# Substitutions in a minibinder against a putative Bacillota transcriptional regulator

The site on this target, a putative transcriptional regulator from Bacillota, posed a problem of mixed chemistry. Its helices presented a largely nonpolar surface, interrupted by polar groups and bordered by charges. A binder had to cover that surface without leaving buried polar atoms unpaired.

Target sequence: MTRHKRERFKQLRRAYGTQDKVGAAVGVTGTMIRYIENGNATPSGKLMLKLSFLFDTPVNELFPDVEMEAQSEAVLDALR

Starting design, a 76-residue minibinder: SLLIDPTATDPATLGPDIKDFGEVLAILIGELKRTKAAQPAGAGDRADLDRRERLVRSNEATYRLLHDATVRRLAQ

A model of the two together, with the target as the first chain:
Amino acid sequence: MTRHKRERFKQLRRAYGTQDKVGAAVGVTGTMIRYIENGNATPSGKLMLKLSFLFDTPVNELFPDVEMEAQSEAVLDALR
Amino acid sequence: SLLIDPTATDPATLGPDIKDFGEVLAILIGELKRTKAAQPAGAGDRADLDRRERLVRSNEATYRLLHDATVRRLAQ
Repeated sequence: MTRHKRERFKQLRRAYGTQDKVGAAVGVTGTMIRYIENGNATPSGKLMLKLSFLFDTPVNELFPDVEMEAQSEAVLDALR
Repeated sequence: SLLIDPTATDPATLGPDIKDFGEVLAILIGELKRTKAAQPAGAGDRADLDRRERLVRSNEATYRLLHDATVRRLAQ
């Protein structure tokens, strides 16, 4: 269980406000924001971009786990 | 696509909806281009425009990585 892989997200969310406040800003529930920041849900691309612009922070810093998986696939493909 | 069709796509490539990501990013890029071309009439909020451009370019790089991974999986 990788509970802290989205630590930058949690820091920026805390600086912005409550999970409910972030949810209202991007059109989801505060519960959904809690799941996202704790690594229990991965948002759609649209929601990822909304959060990226809300926090003025790139998707790869908010969701490093998503980019790391795609990079691992690129490395494996290049070794063929 | 908002829903994943397990008969149409390889589940290993169905992390974030890559199509939805690309479509929203293209809209944001288009808005940025129109804003730059129109020469903002307001207070000249150029620092904010520069921040938006850097953010869009970074997210475009992430999109290209995710897109290429998806294409490789679908070509198998």

Binding was never measured; every structure and outcome here was computed.

At the start, the binder's first helix lay against target G45, K46, M48, L49 and F53. Its second helix ran from target F53 past P58 and V59 to A70 and D77. Each candidate was made from the best design so far and compared with it. All substitutions are in the binder.

## 1. V24A

Predicted binding strength for V24A seemed level with that of the starting design. Valine, in the first helix, had touched target K46 and L49, while alanine reached only K46. The contact with L49 was apparently dispensable at this position, but nothing was gained and valine stayed.

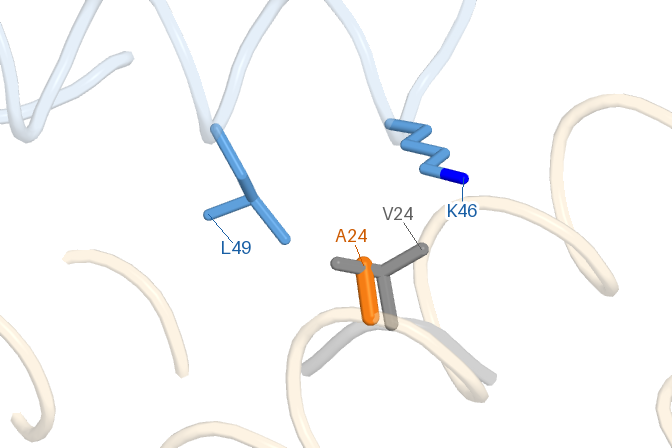
V24A beside target K46 and L49, with the old side chain gray, the new one orange and target residues blue. Dashes in these pictures mark polar contacts in a single prediction; the discussion ignores those that don't recur across predictions.

## 2. Y63F

With Y63F adopted, the target was predicted to be held far more tightly. Tyrosine, in the second helix, had made no lasting contact, whereas phenylalanine settled against target G45, M48 and V59. Removing the hydroxyl probably let the ring enter a nonpolar hollow without burying a poorly satisfied polar group. Binder T62 also gained a hydrogen bond to target E67, although binder R72 lost its salt bridge to target D77. This became the best design so far.

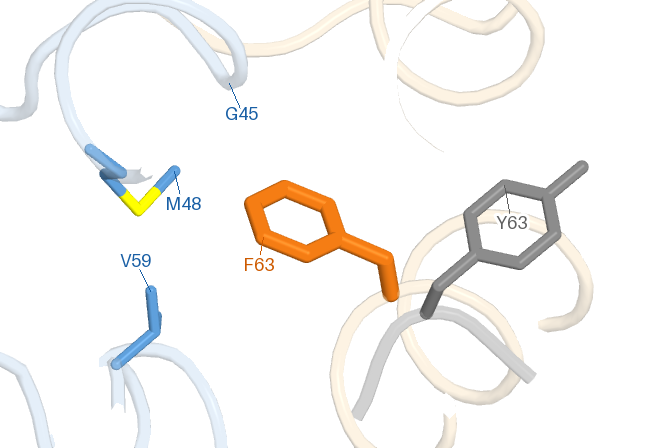
Y63F with target G45, M48 and V59.

## 3. T13L + P16H + N59P + L65K

The variant T13L + P16H + N59P + L65K was computed to be strongly affinity-lowering. Binder N59 had hydrogen-bonded to target S52 and the backbone of target V59. Proline lost both bonds and may also have distorted the helix. Lysine at 65 merely grazed target A74, where leucine had rested against E67, A70 and Q71. The new L13 and H16 reached target S44, but the binder moved and its D20 lost hydrogen bonds to the backbone of target G45 and K46. No one substitution could be blamed, and none was kept.

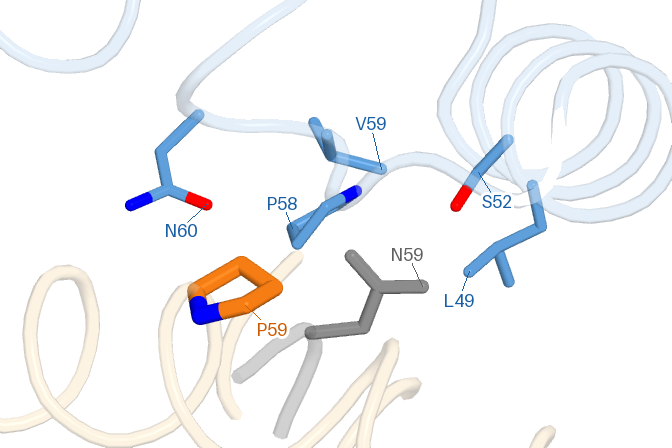
N59P among target L49, S52, P58, V59 and N60.

## 4. L2G + L3F + R52S + L65M

Once L2G + L3F + R52S + L65M was introduced, the modelled interaction weakened greatly. Binder positions 2 and 3, in the N-terminal loop, had no lasting contact before or after, and methionine at 65 kept leucine's partners. Serine at 52 gave up the contact that arginine had made with target F53. The binder also shifted, losing the salt bridge from its E23 to target K46 and the hydrogen bond from its D20 to the backbone of target G45. These losses may have contributed, and the whole set was dropped.

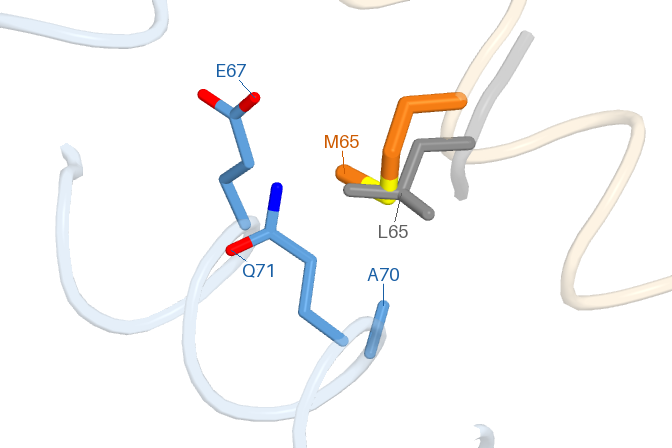
L65M with target E67, A70 and Q71.

## 5. G15L + F21L + E23R + L28D

According to the prediction, G15L + F21L + E23R + L28D made the binder much worse at holding the target. In the first helix, arginine at 23 ended the salt bridge to target K46, and aspartate at 28 lost leucine's contact with target L49. Both were plausible mismatches: like charges together, and a carboxylate beside a nonpolar surface. Leucine at 21 touched target G45, K46 and L49, while position 15 remained out of contact. The binder repositioned, gaining N-terminal contacts but again losing the backbone bonds made by its D20. The set was discarded with the cause unresolved.

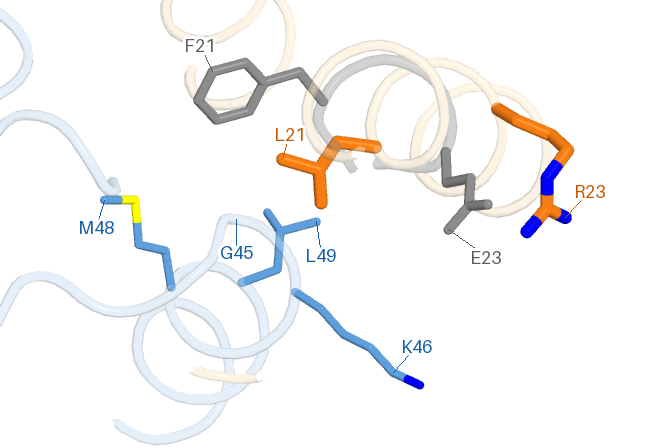
F21L + E23R near target G45, K46, M48 and L49.

## 6. G15R

Introduced into the binder, G15R gave a predicted affinity that was essentially conserved. Neither glycine nor arginine engaged the target from this first-helix position, so the added charge presumably stayed in solvent. The Y63F design remained the best so far.

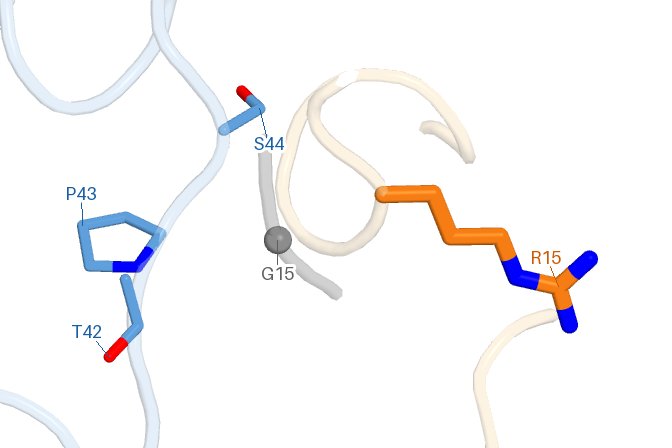
G15R near target T42, P43 and S44.

## 7. K19Q + A26E + S58T + L66F

Predicted binding strength for K19Q + A26E + S58T + L66F seemed higher than for the best design so far. Binder L66 had touched only target V66, but phenylalanine also reached target M48, V59, E67 and A70, extending the coverage beside binder F63. Threonine at 58 kept serine's contact with target P58, and positions 19 and 26 stayed clear of the target. The binder shifted, and its T62 lost the hydrogen bond to target E67. The new ring was the likeliest contributor, though it was not tested alone. All four substitutions were carried forward.

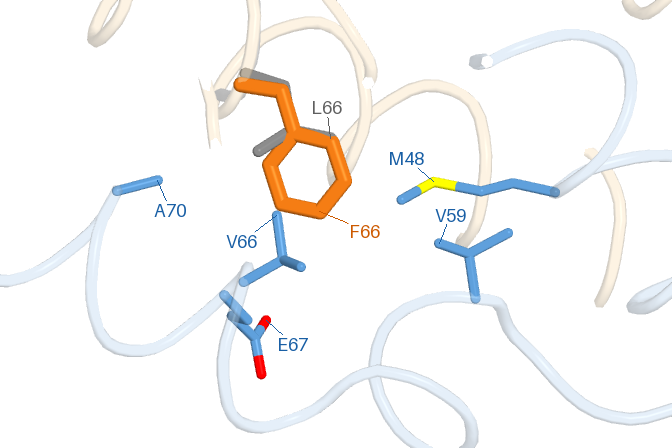
L66F with target M48, V59, V66, E67 and A70.

## 8. R46P

Had R46P been adopted, the target would have been held about as tightly, by prediction. Neither residue contacted the target from this second-helix position. Elsewhere, binder V24, I27 and F63 lost touch with target L49, while binder F21 and L65 gained contacts with target G45 and Q71, respectively. Proline was tolerated but not retained.

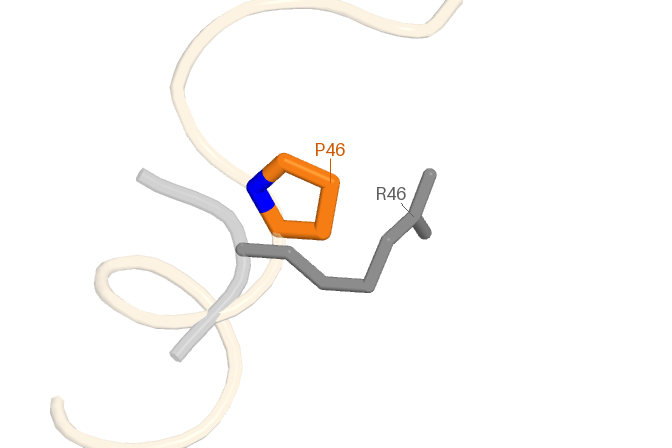
R46P, with no target residue close enough to draw.

## 9. A47E

Variant A47E was computed to be affinity-preserving. Like the alanine it replaced in the second helix, glutamate found no partner on the target, which probably explained the indifference to its charge. Alanine stayed.

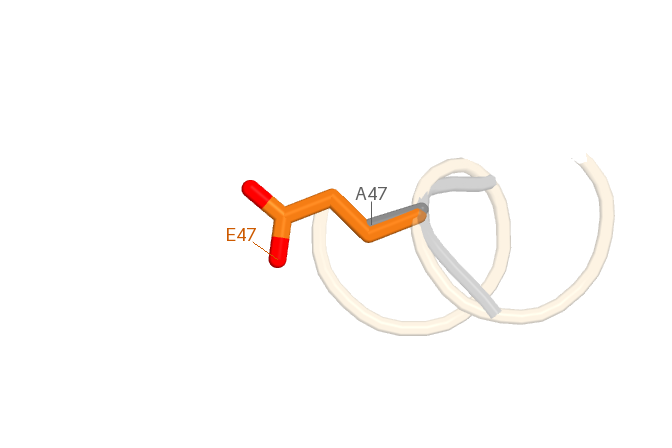
A47E, with no target residue within drawing range.

## 10. G15R

Once G15R was introduced into the design now carrying F66, the modelled interaction persisted essentially unaltered. In this background, glycine had formed a backbone hydrogen bond with target T42. That bond disappeared with arginine, while the binder shifted and its L65 picked up target Q71. The bond was apparently expendable, and the substitution was again left out.

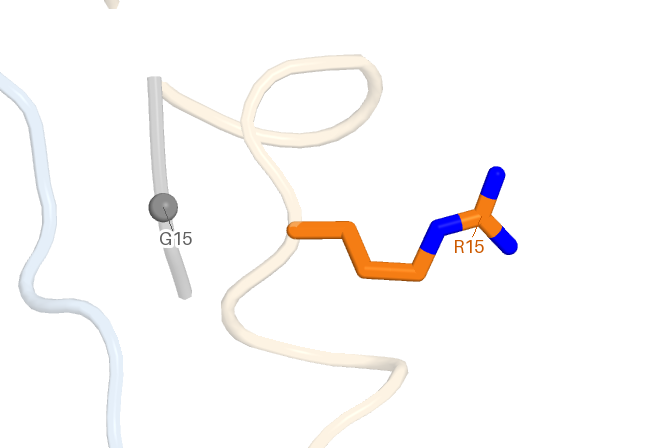
G15R, with the old binder laid onto the new pose and no target residue near enough to draw.

## 11. P40A

According to the prediction, P40A made the binder better at holding the target. Neither residue touched the target, so the contacts did not explain the gain. Alanine restores a backbone NH and favors helices, and it may have steadied this part of the first helix. The candidate became the best design so far.

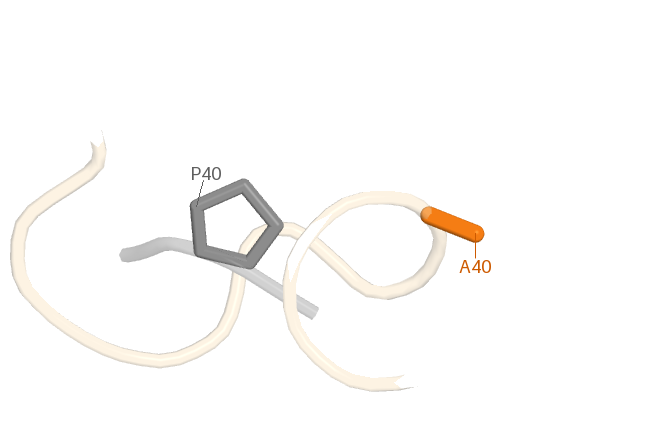
P40A, with the old binder overlaid on the new pose and no target residue in range.

## 12. L2D

Introduced into the N-terminal loop, L2D left the predicted affinity about the same. Leucine had only brushed target E69. Aspartate made no lasting contact, and neighboring binder L3 also let go of E69. These peripheral contacts seemed to matter little, and the substitution was not kept.

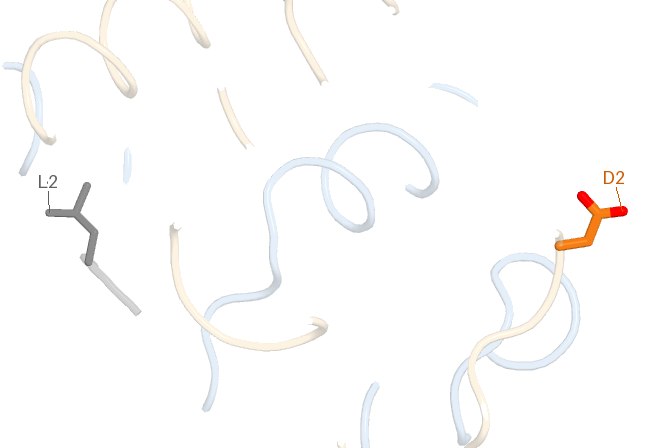
L2D, with the old binder superimposed on the new pose and no target residue close enough to show.

## 13. F63W

Predicted binding strength for F63W seemed lower than for the best design so far. Tryptophan met the same target residues as phenylalanine, G45, M48 and V59, but neighboring binder T62 lost its contact with target V59. The larger ring, with its polar NH, may have fitted the hollow less well. Together with the tyrosine result, this suggested a preference for a compact, wholly nonpolar ring, and phenylalanine stayed.

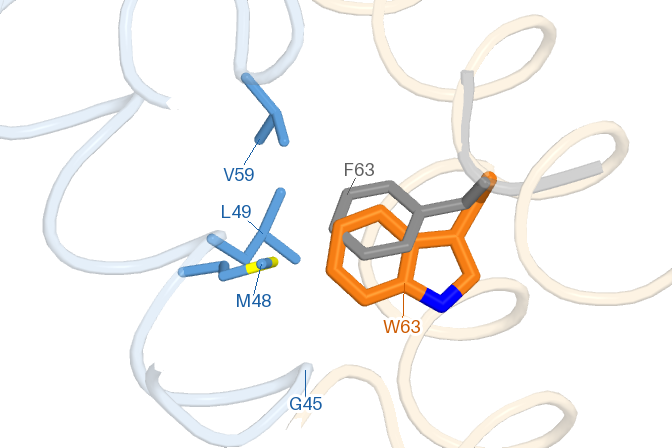
F63W with target G45, M48, L49 and V59.

## 14. F66E

Had F66E been adopted, the target would have been held far more weakly, by prediction. The ring's contacts with target M48, V59, V66, E67 and A70 vanished, and glutamate only skimmed target M68. The binder shifted and lost the salt bridge from its E23 to target K46. A carboxylate was probably costly to bury on this mostly nonpolar patch, particularly near target E67. Phenylalanine was retained.

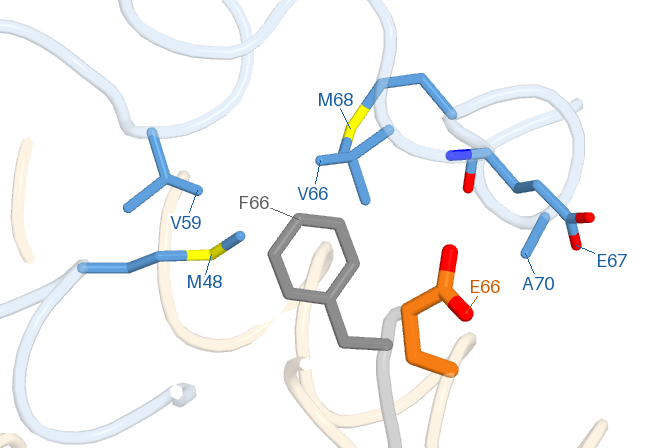
F66E among target M48, V59, V66, E67, M68 and A70.

## 15. L55S

Variant L55S was computed to be affinity-lowering. Leucine, in the second helix, had spanned target F53, D56, T57 and P58, whereas serine kept only a faint contact with P58. Binder R52 and V56 also came away from target F53. A small polar residue seemed unable to cover this surface or support its neighbors there, so leucine stayed.

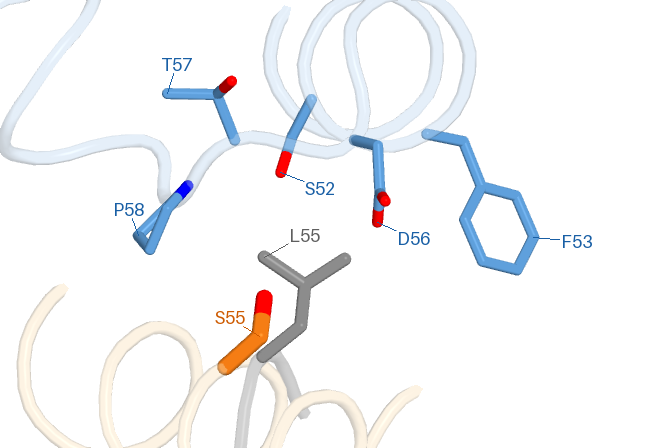
L55S with target S52, F53, D56, T57 and P58.

## 16. E23L

Once E23L was introduced, the modelled interaction remained much as before. Glutamate had rested against target K46 and formed a salt bridge with it, and leucine did neither. Exposed ion pairs often contribute little because water competes for both charges. Loss of this bridge alone was therefore an unlikely explanation for the large declines in candidates 4, 5 and 14. Glutamate was kept.

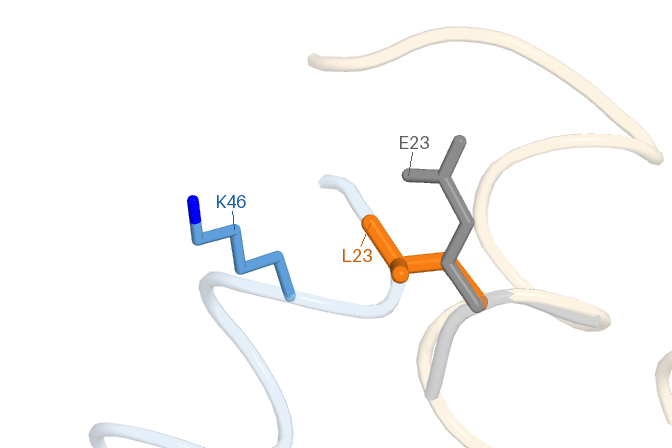
E23L beside target K46.

## 17. L3I

According to the prediction, L3I made the binder no better or worse at holding the target. Isoleucine gave up the contact that leucine had made with target E69. As with L2D, the loop's association with that residue appeared dispensable. The best design so far was unchanged.

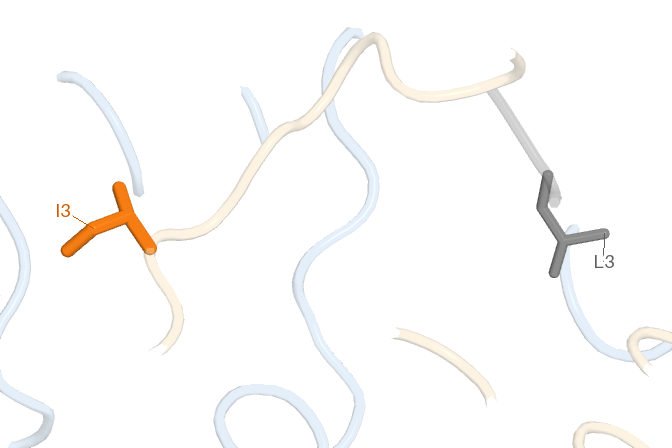
L3I, with the old binder laid onto the new pose and no target residue near enough to show.

## 18. E60Y

Introduced into the second helix, E60Y improved the predicted affinity. Neither glutamate nor tyrosine had a lasting contact with the target. Instead, binder L3 left target E69 for M32 and A41, and binder L2 formed a backbone hydrogen bond with target S44. Binder R73 lost a salt bridge to target E69. The resettled loop may account for the gain, though the contacts did not show how tyrosine brought it about. This became the best design so far.

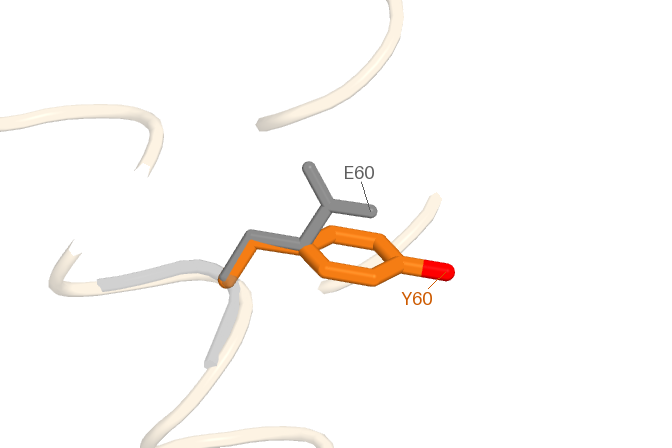
E60Y, with no target residue close enough to draw.

## 19. E31D + L55M + T58S + F63H

Predicted binding strength for E31D + L55M + T58S + F63H seemed lower than for the best design so far. Histidine at 63 hydrogen-bonded to the backbone of target G45 but lost M48 and L49, in keeping with a preference for a nonpolar ring. Methionine at 55 preserved leucine's contacts, serine at 58 only grazed target P58 and N60, and position 31 stayed marginal to target F53. The N-terminal loop also lost its backbone bonds to target T42 and S44. Histidine was a reasonable suspect but was not isolated, and the set was dropped.

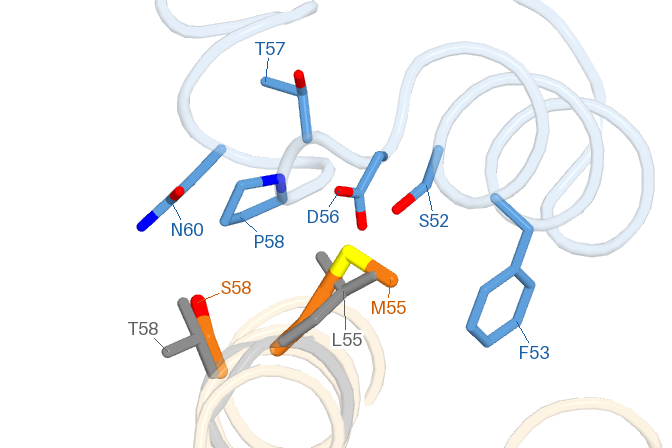
L55M + T58S with target S52, F53, D56, T57, P58 and N60.

## The final design

Candidate 18 was the best overall, carrying K19Q + A26E + P40A + S58T + E60Y + Y63F + L66F. It was predicted to bind far better than the starting design, with a confidently modelled interface.

Final sequence: SLLIDPTATDPATLGPDIQDFGEVLEILIGELKRTKAAQAAGAGDRADLDRRERLVRTNYATFRLFHDATVRRLAQ

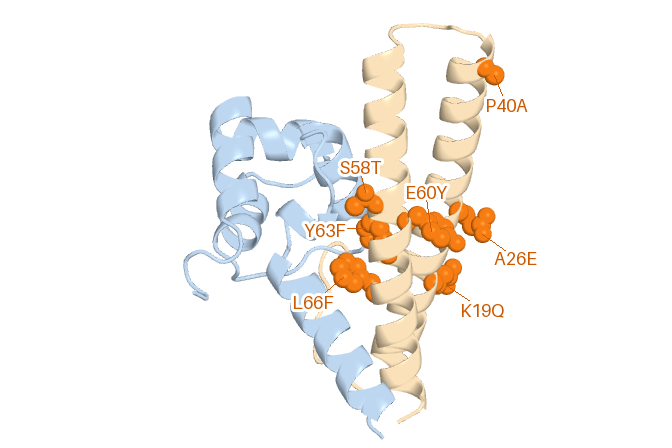
The final complex, with the target pale blue, the binder pale orange and side chains that differ from the start as orange spheres.

## What this target wants from a binder

Above all, the predictions favored nonpolar coverage from the second helix. At binder position 63, facing target G45, M48, L49 and V59, phenylalanine outperformed both tyrosine and tryptophan. Position 66 appeared to need a large hydrophobic side chain, here also phenylalanine, across target M48, V59, V66 and A70. Position 55 called for a leucine-sized nonpolar residue between target F53 and P58.

Around this core, binder D20 hydrogen-bonded to the backbone of target G45 and K46, and binder N59 to target S52 and the backbone of V59. Both seemed worth preserving, although neither was substituted alone. The N-terminal loop added backbone pairing with target T42 and S44. The predictions also favored alanine at 40 and tyrosine at 60, apparently for indirect reasons, while tolerating the tested single substitutions at binder positions 2, 3, 15, 23, 24, 46 and 47.

The choices most clearly disfavored by the predictions were a hydroxyl-bearing or oversized ring at 63, a negative charge at 66 and a small polar side chain at 55.